Target, the catalytic subunit of molybdopterin synthase from Pseudomonadota: MLTRIEVQEEDFSVAKEYELLSANSDSGAVVTFSGLVRNTPDGQLKGLELEHYPGMTEKALNAIVKEASQRWPLQGVTVIHRVGYLPVNEQIVFVGVASGHRQQAFDAASFIMDYLKTQAPFWKKEYTQSGEQWVEAKTSDQQAADQWRNSDTSSQE

Starting antibody Fv: VH: QVQLQESGPGLVKPSETLSLTCTVSGGSISDHFRTWIRQPPGKGLEWIGYIFLFGYSDYNPSLKSRVTISVDTSKSQFSLKLSSVTAADTAVYYCATSKLLDSGPGIHMDVWGHGTTVTVSS VL: DIQMTQSPSSVSASVGDRVTITCRASQGIRRRLAWYQQKPGKAPKLLIYAASNLQSGVPSRFSGSGSGTDFTLTISSLQPEDFATYYCQQAGKLPFTFGQGTKVEIK

Folding the sequences together gives this model.
């Protein structure tokens, strides 16, 4: 299985990453997700600063991708997450999944993102017109991750 | 509220394996770092290691060759095994947990067990 | 390993006093520092995380400050229940390391 996991300051090309994922003739589906720096509803956001824990963060991402590849038959997974200061509209994160069938790709991409948002050592600080503040995890993100932890074969009825 | 309780033998002979269990009650910690820390008599705290999501772990390099941390999710427990113990391994052993904080960087132990004293002696 | 050095090693103080404890890291750790209180025979209790964030249920007389290598825990008005040993812990680099402790004693 193609596996690319990068934590980097530099931007990346979604087009190039898609080409790598779609190159395997056994893949019937590619699902991609792109996370961007979105302005706040009041228009006050200047950008985000993202920190990670070098070594530990990469290990966490590898463990998440390995778990996804054990749950679904995947041909490729790419996770790229940026760190450092990112102005509004910059790319933050890319998750790409290639599989034989579309539902596998959707499920794996969702699984990876749900765990990444809550369980990988990343911290976000918002810089606004009025100041700066570290961002807490949202309740909906934790609920999404919890659902994957509770889902197993015992509840297939 | 999550609560932690250590259990295991209070006396271990030199060269044997120290084995401790942390029992979790009052909530799930599947998304938490599950950590062991020890404190020798009259001394400060020493981080032993953690186990986290999907079983990945890191250990203090000073102990890495002798330590294993593992999880039994069916019993809501995690455990410490420390092999080839000596008198230097005599300490109070604590289990602790931490959840990643989005509001500020760092990994800290916000829930602690009560501690269990382990003496390594003939 | 990052060495954490606390000062003073002990302080003798009266109820109502302002107590300041410092912690110095041998390398920069940004704001990745926690403070713990430990009473005799008890487990450590988290007071402050991320250098300055007050843990839920901790009295507001406790505050933390600093970044980089130099950090401070302040008790603005010492109470009888605050006589304990205090530890800083860095989380900037594995292995996590603790300061040697500062004992706050009744005068």
């Amino acid at each position: 299985m193609l596996t690319r996991i990068e934590v980097q300051e530099e931007d990346f090309s979604v087009a190039k990453e898609y080409e790598l994922l779609s190159a395997n003739s056994d893949s019937g589906a590619v699902v991609t997700f792109s996370g961007l720096v979105r302005n706040t509803p009041d228009g006050q956001l200047k950008g985000l600063e993202l920190e990670h824990y070098p070594g530990m963060t990469e290990k966490a991402l590898n463990a998440i991708v390995k778990e996804a590849s054990q749950r679904w038959p995947l041909q490729g997974v790419t996770v790229i997450h940026r760190v450092g200061y990112l102005p509004v509209n910059e790319q933050i994160v890319f998750v790409g999944v290639a599989s034989g069938h579309r539902q596998q790709a959707f499920d794996a991409a969702s699984f990876i993102m749900d765990y990444l948002k809550t369980q990988a050592p990343f911290w976000k600080k918002e810089y606004t017109q009025s100041g700066e503040q570290w961002v807490e995890a949202k309740t909906s993100d934790q609920q999404a991750a919890d659902q994957w932890r509770n889902s197993d074969t015992s509840s297939q009825e | 509220q999550v609560q932690l309780q250590e259990s295991g033998p209070g006396l271990v002979k030199p060269s044997e394996t120290l084995s401790l269990t942390c029992t979790v009650s009052g909530g799930s910690i599947s998304d938490h770092f599950r950590t062991w820390i020890r404190q020798p008599p009259g001394k400060g705290l020493e981080w032993i290691g953690y186990i986290f999501l999907f079983g990945y772990s890191d250990y203090n390099p000073s102990l890495k060759s002798r330590v294993t941390i593992s999880v039994d999710t069916s019993k809501s427990q995690f455990s410490l095994k420390l092999s080839s113990v000596t008198a230097a391994d005599t300490a109070v052993y604590y289990c602790a947990t931490s959840k990643l904080l989005d509001s500020g960087p760092g990994i800290h132990m916000d829930v602690w067990g009560h501690g269990t004293t382990v003496t390594v002696s003939s | 390993d990052i060495q954490m050095t606390q000062s003073p090693s002990s302080v003798s103080a009266s109820v109502g006093d302002r107590v300041t404890i410092t912690c110095r890291a041998s390398q920069g750790i940004r704001r990745r520092l926690a403070w713990y209180q430990q009473k005799p025979g008890k487990a450590p209790k988290l007071l402050i995380y991320a250098a300055s964030n007050l843990q839920s249920g901790v009295p507001s007389r406790f505050s933390g400050s600093g970044s980089g290598t130099d950090f401070t825990l302040t008790i603005s008005s010492l109470q009888p229940e605050d006589f304990a040993t205090y530890y800083c812990q860095q989380a900037g680099k594995l292995p996590f390391t603790f300061g040697q402790g500062t004992k706050v004693e009744i005068k």

Numbering runs sequentially along each chain. Antibody residues are marked heavy or light, and unmarked residues are the target's. All structures and effects on binding here are a prediction model's estimates, not measurements.

At the start, CDR-H2 lay against a helical surface around K59, I64 and Y115, while CDR-H1 reached Q142 and R149. CDR-H3 stretched from Q119 to W123 and W134, and the light chain met E51 and Y53. Each round mutated the template, the best design so far.

## Round 1

In the heavy S57L and L101I variant, predicted recognition of the target was intact, and the template stayed. Heavy position 57 hydrogen-bonded to K59 through its backbone, which leucine could do as well as serine. Neither side chain at heavy 101 made steady contact.

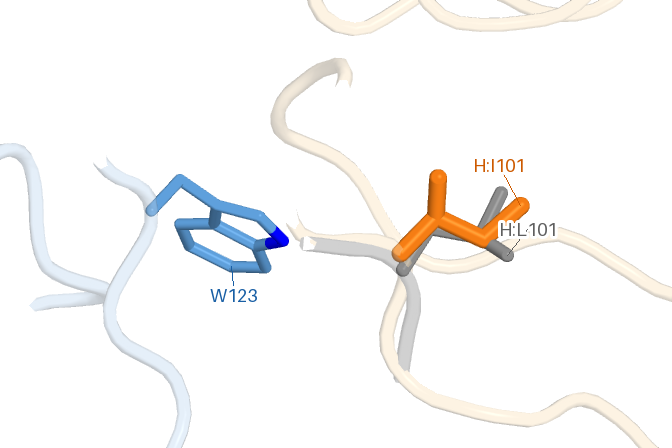
Heavy L101I near W123, with the old side chain gray, the new one orange and target residues blue. In every panel, a dashed line is a polar contact in that particular model; only those that persist from model to model count as bonds in the text.

## Round 2

Grafting heavy Y50I and S103G and light A91I onto the template loosened its predicted grip. The shorter heavy I50 no longer reached M56, and heavy G103 gave up serine's contact with E136. Light I91 gained a backbone hydrogen bond to Y53, but heavy F33, F52 and L53 all lost packing, a plausible cost. The mutations were discarded.

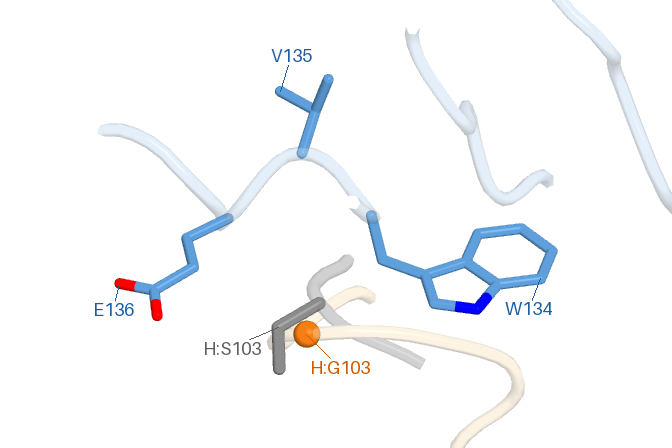
Heavy S103G beside W134, V135 and E136.

## Round 3

Heavy S57D with light R30K and R32K seemed to do nothing to predicted binding, so the template stood. Heavy D57 preserved the backbone bond to K59. Light K32 kept the salt bridge to E51 but lost arginine's bond to the H52 backbone, and light K30 only grazed E51. One bridge there may have sufficed.

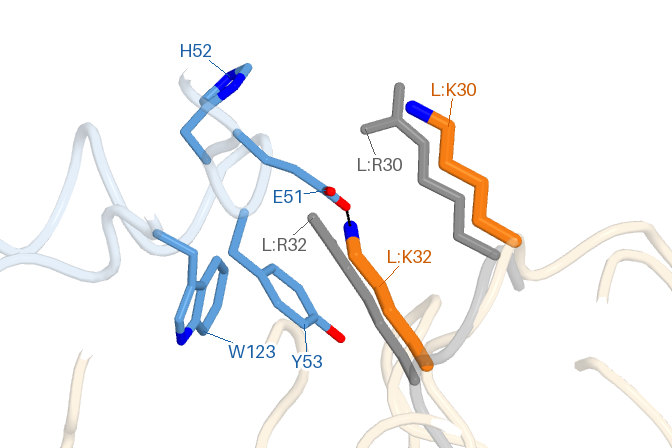
Light R30K and R32K with E51, H52, Y53 and W123.

## Round 4

With heavy L101R and light F96D in place, predicted binding was stronger, and this design became the template. The contacts offered little explanation. Heavy R101 merely brushed W123, and light D96 gave up the aromatic ring's packing against Y53, although heavy D58 now nestled against K59.

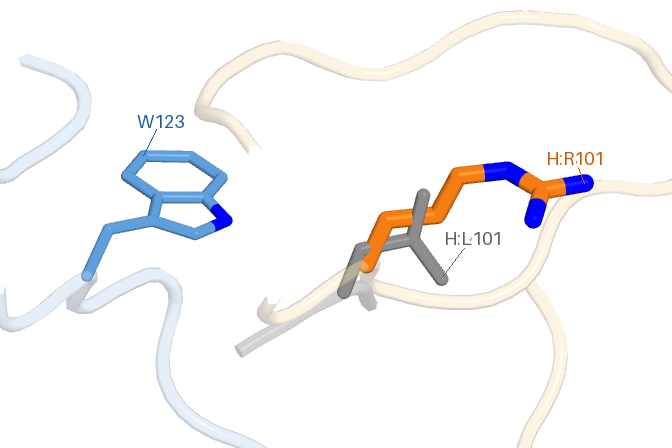
Heavy L101R next to W123.

## Round 5

In the heavy F52Q, D102L and G106N variant, predicted recognition was poorer, and the template was kept. Heavy Q52 replaced ring packing against Q119 with hydrogen bonds, while heavy 102 and 106 stayed at the fringe of W123. Polar groups must shed water to bond, so the exchange may have earned little.

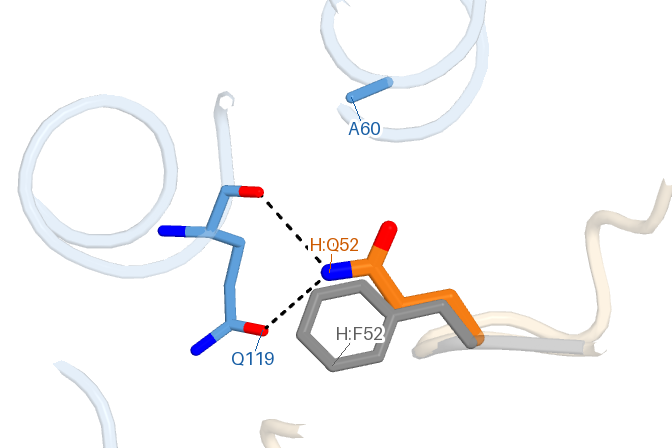
Heavy F52Q with A60 and Q119.

## Round 6

Grafting on heavy D102W, S103A and P105R greatly loosened the predicted grip, and none was kept. Heavy W102 spread over F122, W123, K124 and E136, and heavy A103 met V135 and E136. However, heavy P105 had rested against E51, W123 and W134, where arginine found no steady contact. Losing a rigid ring suited to those tryptophans may have outweighed the gains.

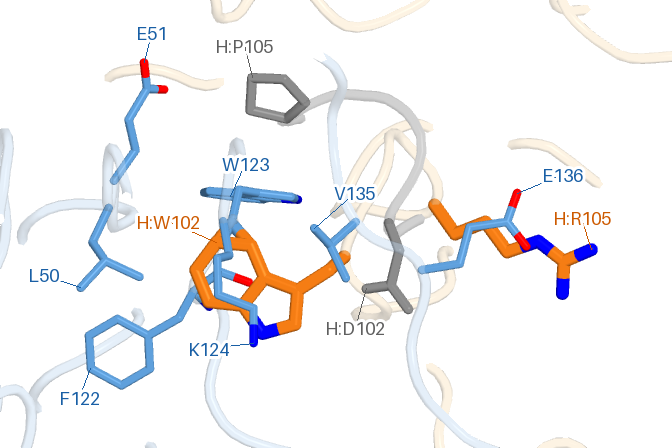
Heavy D102W and P105R around E51, F122, W123, K124 and E136.

## Round 7

Heavy D31N with L100F seemed to hurt predicted binding, and the pair was dropped. Both gained contacts: heavy N31 hydrogen-bonded to Q119 and D146, and heavy F100 added W123 to leucine's partners. Meanwhile heavy F54 lost A63 and heavy S57 lost its bond to K59, suggesting that CDR-H2 had been nudged out of place.

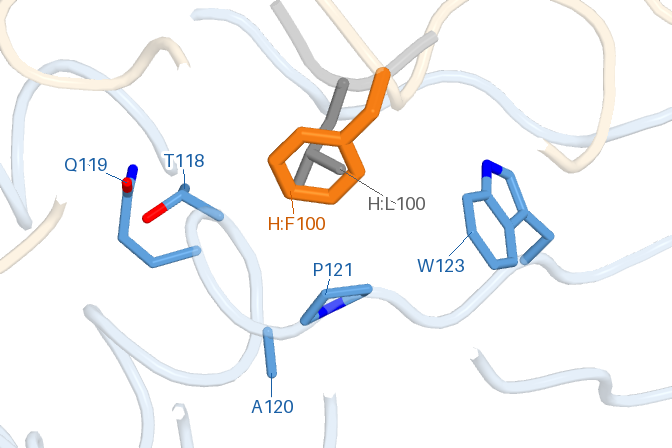
Heavy L100F beside Q119, A120, P121 and W123.

## Round 8

With heavy S30E and D58E in place, predicted binding was about the same, and the template remained. Heavy E30 turned a hydrogen bond with R149 into a salt bridge, and heavy E58 kept the bridge to K59, though heavy S57 lost its bond there. Exposed charge pairs often add little because water competes for them.

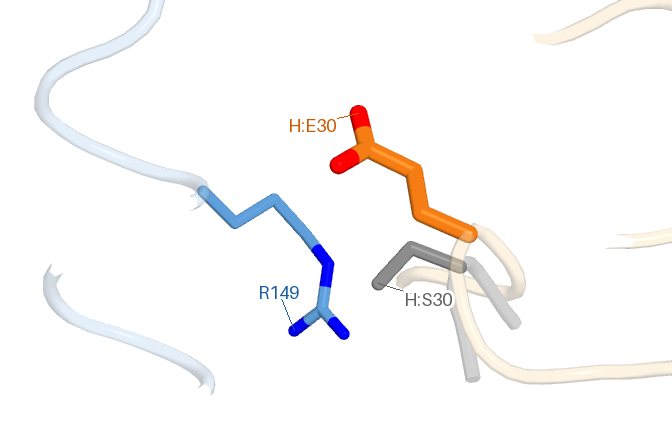
Heavy S30E facing R149.

## Round 9

In the heavy D31N, Y56W and G104L variant, predicted recognition was unchanged, so nothing was carried forward. Heavy N31 bonded to Q119, and heavy L104 engaged W123 and W134 more closely than glycine had. Heavy W56 covered the same K59, A60 and A63 as tyrosine, so its extra bulk apparently bought little.

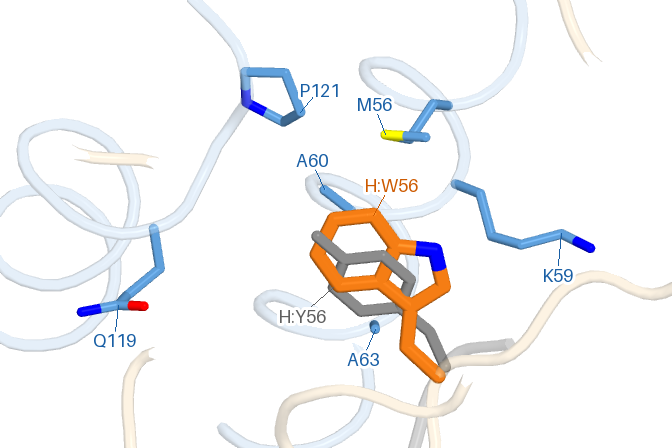
Heavy Y56W over K59, A60 and A63.

## Round 10

Grafting on heavy D31N with light A91S and D96F improved the predicted grip, giving a new template. Heavy N31 hydrogen-bonded to Q142 and removed a negative charge near D146. Light S91 gained a backbone bond to Y53, against which the restored light F96 rested again. Heavy R101 also engaged K117 and the L116 backbone. Since heavy D31N had appeared in rounds 7 and 9 without a gain, any benefit probably depended on its company.

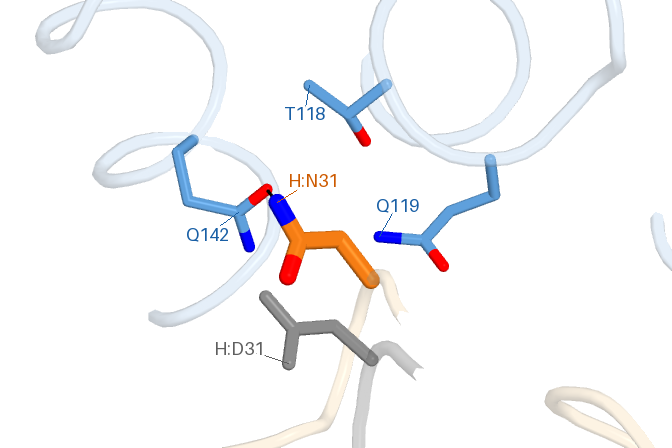
Heavy D31N with T118, Q119 and Q142.

## Round 11

Light G92L with K93R seemed to hurt predicted binding badly, and both were discarded. Each new residue made a backbone bond to Y53, so the local contacts looked sound. Farther away, heavy Y56 lost A60 and A63, heavy S57 lost K59, and light R31 approached the like-charged K125. Replacing a flexible glycine may have shifted how the whole antibody sat.

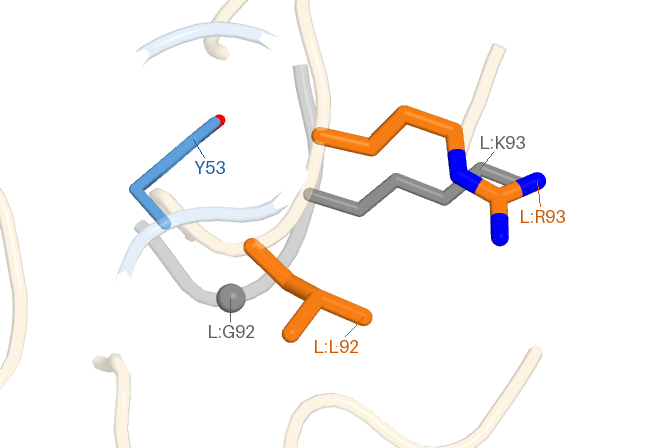
Light G92L and K93R beside Y53.

## Round 12

With heavy S30I and light S91I in place, predicted binding was weaker, and the template was retained. Heavy I30 touched R149 and E157 but lost serine's hydrogen bond to Q142, and heavy R101 lost its bond to L116. Light I91 kept the backbone bond to Y53, yet as in round 2 it was part of a setback, hinting that bulk fitted poorly there.

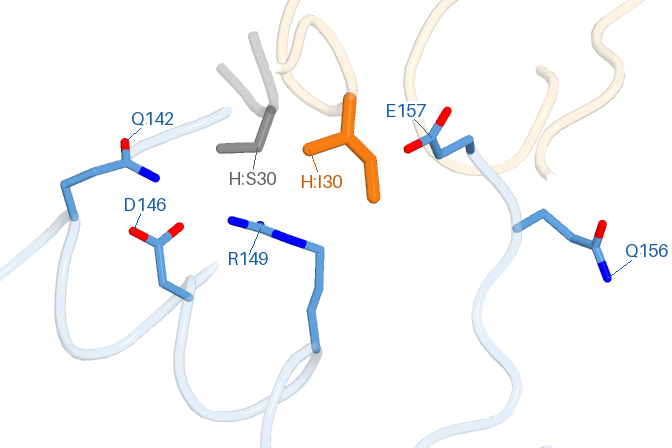
Heavy S30I near Q142, D146, R149 and E157.

## Round 13

In the heavy F54W and light L94Y variant, predicted recognition was far poorer, and neither mutation was kept. Heavy W54 met the same A63, I64, E67, F111 and Y115 as phenylalanine, but nearby heavy Y56 and S57 lost contacts. Light Y94 kept its backbone bond while losing leucine's packing against Y53 and M56. Either larger ring may have crowded a snug site.

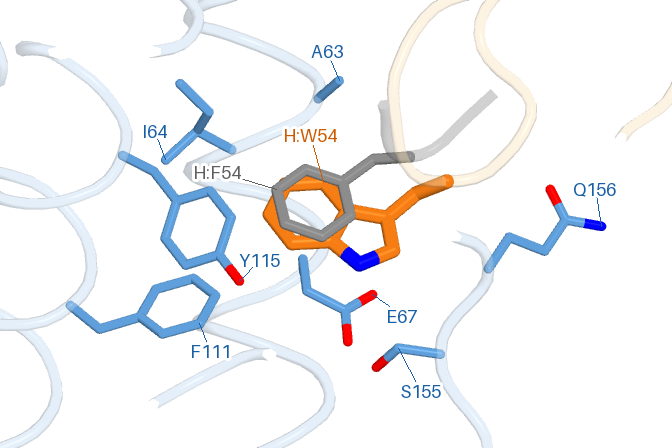
Heavy F54W among A63, I64, E67, F111 and Y115.

## Round 14

Grafting on the reversions heavy R101L and light S91A loosened the predicted grip, so the template stayed. Heavy R101 had hydrogen-bonded to the backbones of L116, K117 and A120, whereas leucine only leaned on T118 and A137. Light A91 kept its bond to Y53. Arginine's guanidinium group suits clustered backbone carbonyls, making its loss the likelier cause, though the two reversions were not separated.

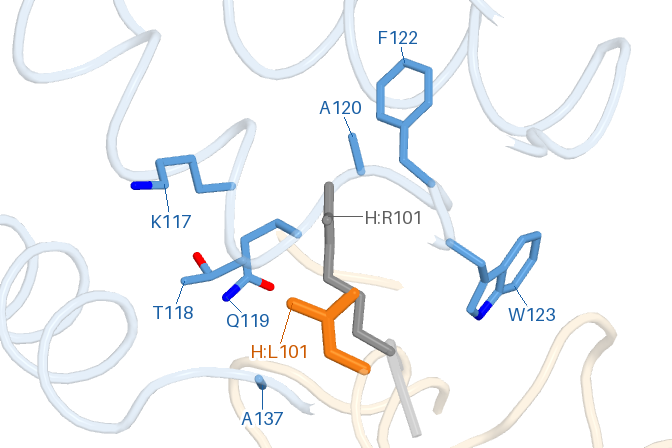
Heavy R101L with K117, T118, A120, F122 and A137.

## Round 15

Heavy F52L with Y56A seemed to help predicted binding, and this design became the template. Heavy L52 only skimmed A60 and Q119, and heavy A56 kept K59 while giving up A60, A63 and a bond to Q119. In return, heavy S30 bonded to Q119, heavy N31 reached T118 and heavy F33 reached P121. Removing bulk may have let CDR-H1 settle closer.

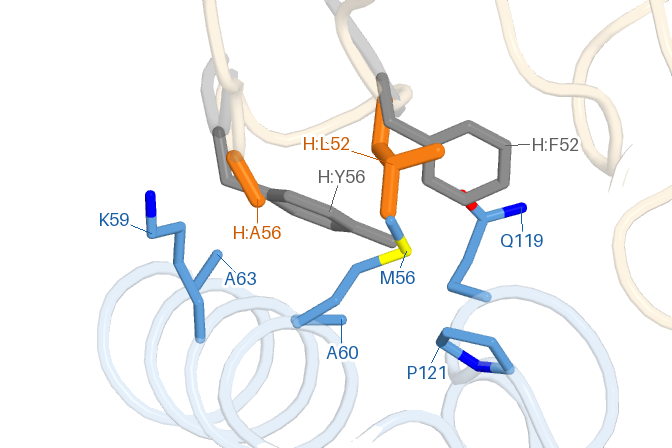
Heavy F52L and Y56A with K59, A60, A63 and Q119.

## The final design

The round 15 design was the best overall: VH: QVQLQESGPGLVKPSETLSLTCTVSGGSISNHFRTWIRQPPGKGLEWIGYILLFGASDYNPSLKSRVTISVDTSKSQFSLKLSSVTAADTAVYYCATSKLRDSGPGIHMDVWGHGTTVTVSS VL: DIQMTQSPSSVSASVGDRVTITCRASQGIRRRLAWYQQKPGKAPKLLIYAASNLQSGVPSRFSGSGSGTDFTLTISSLQPEDFATYYCQQSGKLPFTFGQGTKVEIK

It carried heavy D31N, F52L, Y56A and L101R and light A91S. Its interface was modelled with confidence, and its predicted binding was far better than at the start.

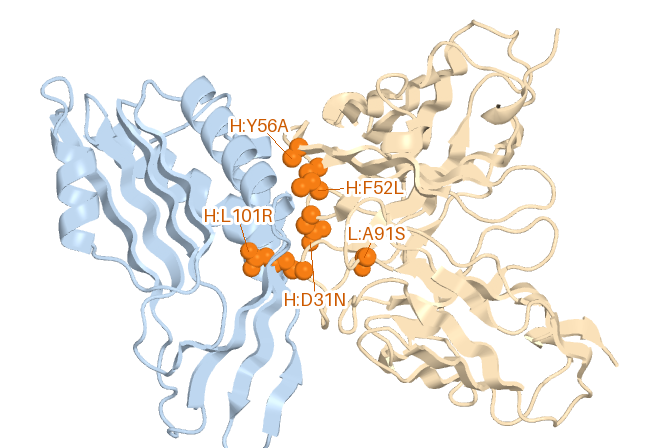
The final complex, with the target pale blue, the antibody pale orange and side chains that differ from the start as orange spheres.

## What this target wants

The predictions favor a hydrophobic core of moderate size: phenylalanine at heavy 54 against I64, F111 and Y115, leucine at heavy 100 against P121, and proline at heavy 105 against W123 and W134. Heavy F33, Y50 and I107 and light L94 and F96 cover M56 and Y53 between them.

Around that core, they favor arginine at heavy 101 for the L116 to A120 backbone, small polar residues at heavy 30 and 31 for Q142, an acid at heavy 58 for K59, and a base at light 32 for E51. Light 91 to 94 bond to Y53 through their backbone, with small residues preferred at light 91 and 92. Heavy 57 tolerates varied side chains, while heavy 52 and 56 did best trimmed together to leucine and alanine.

Because mutations always came in groups, each preference is an inference. The predictions argue chiefly against replacing heavy P105, enlarging heavy 54 or 100 or light 91, 92 or 94, and adding local contacts at the expense of the fit elsewhere.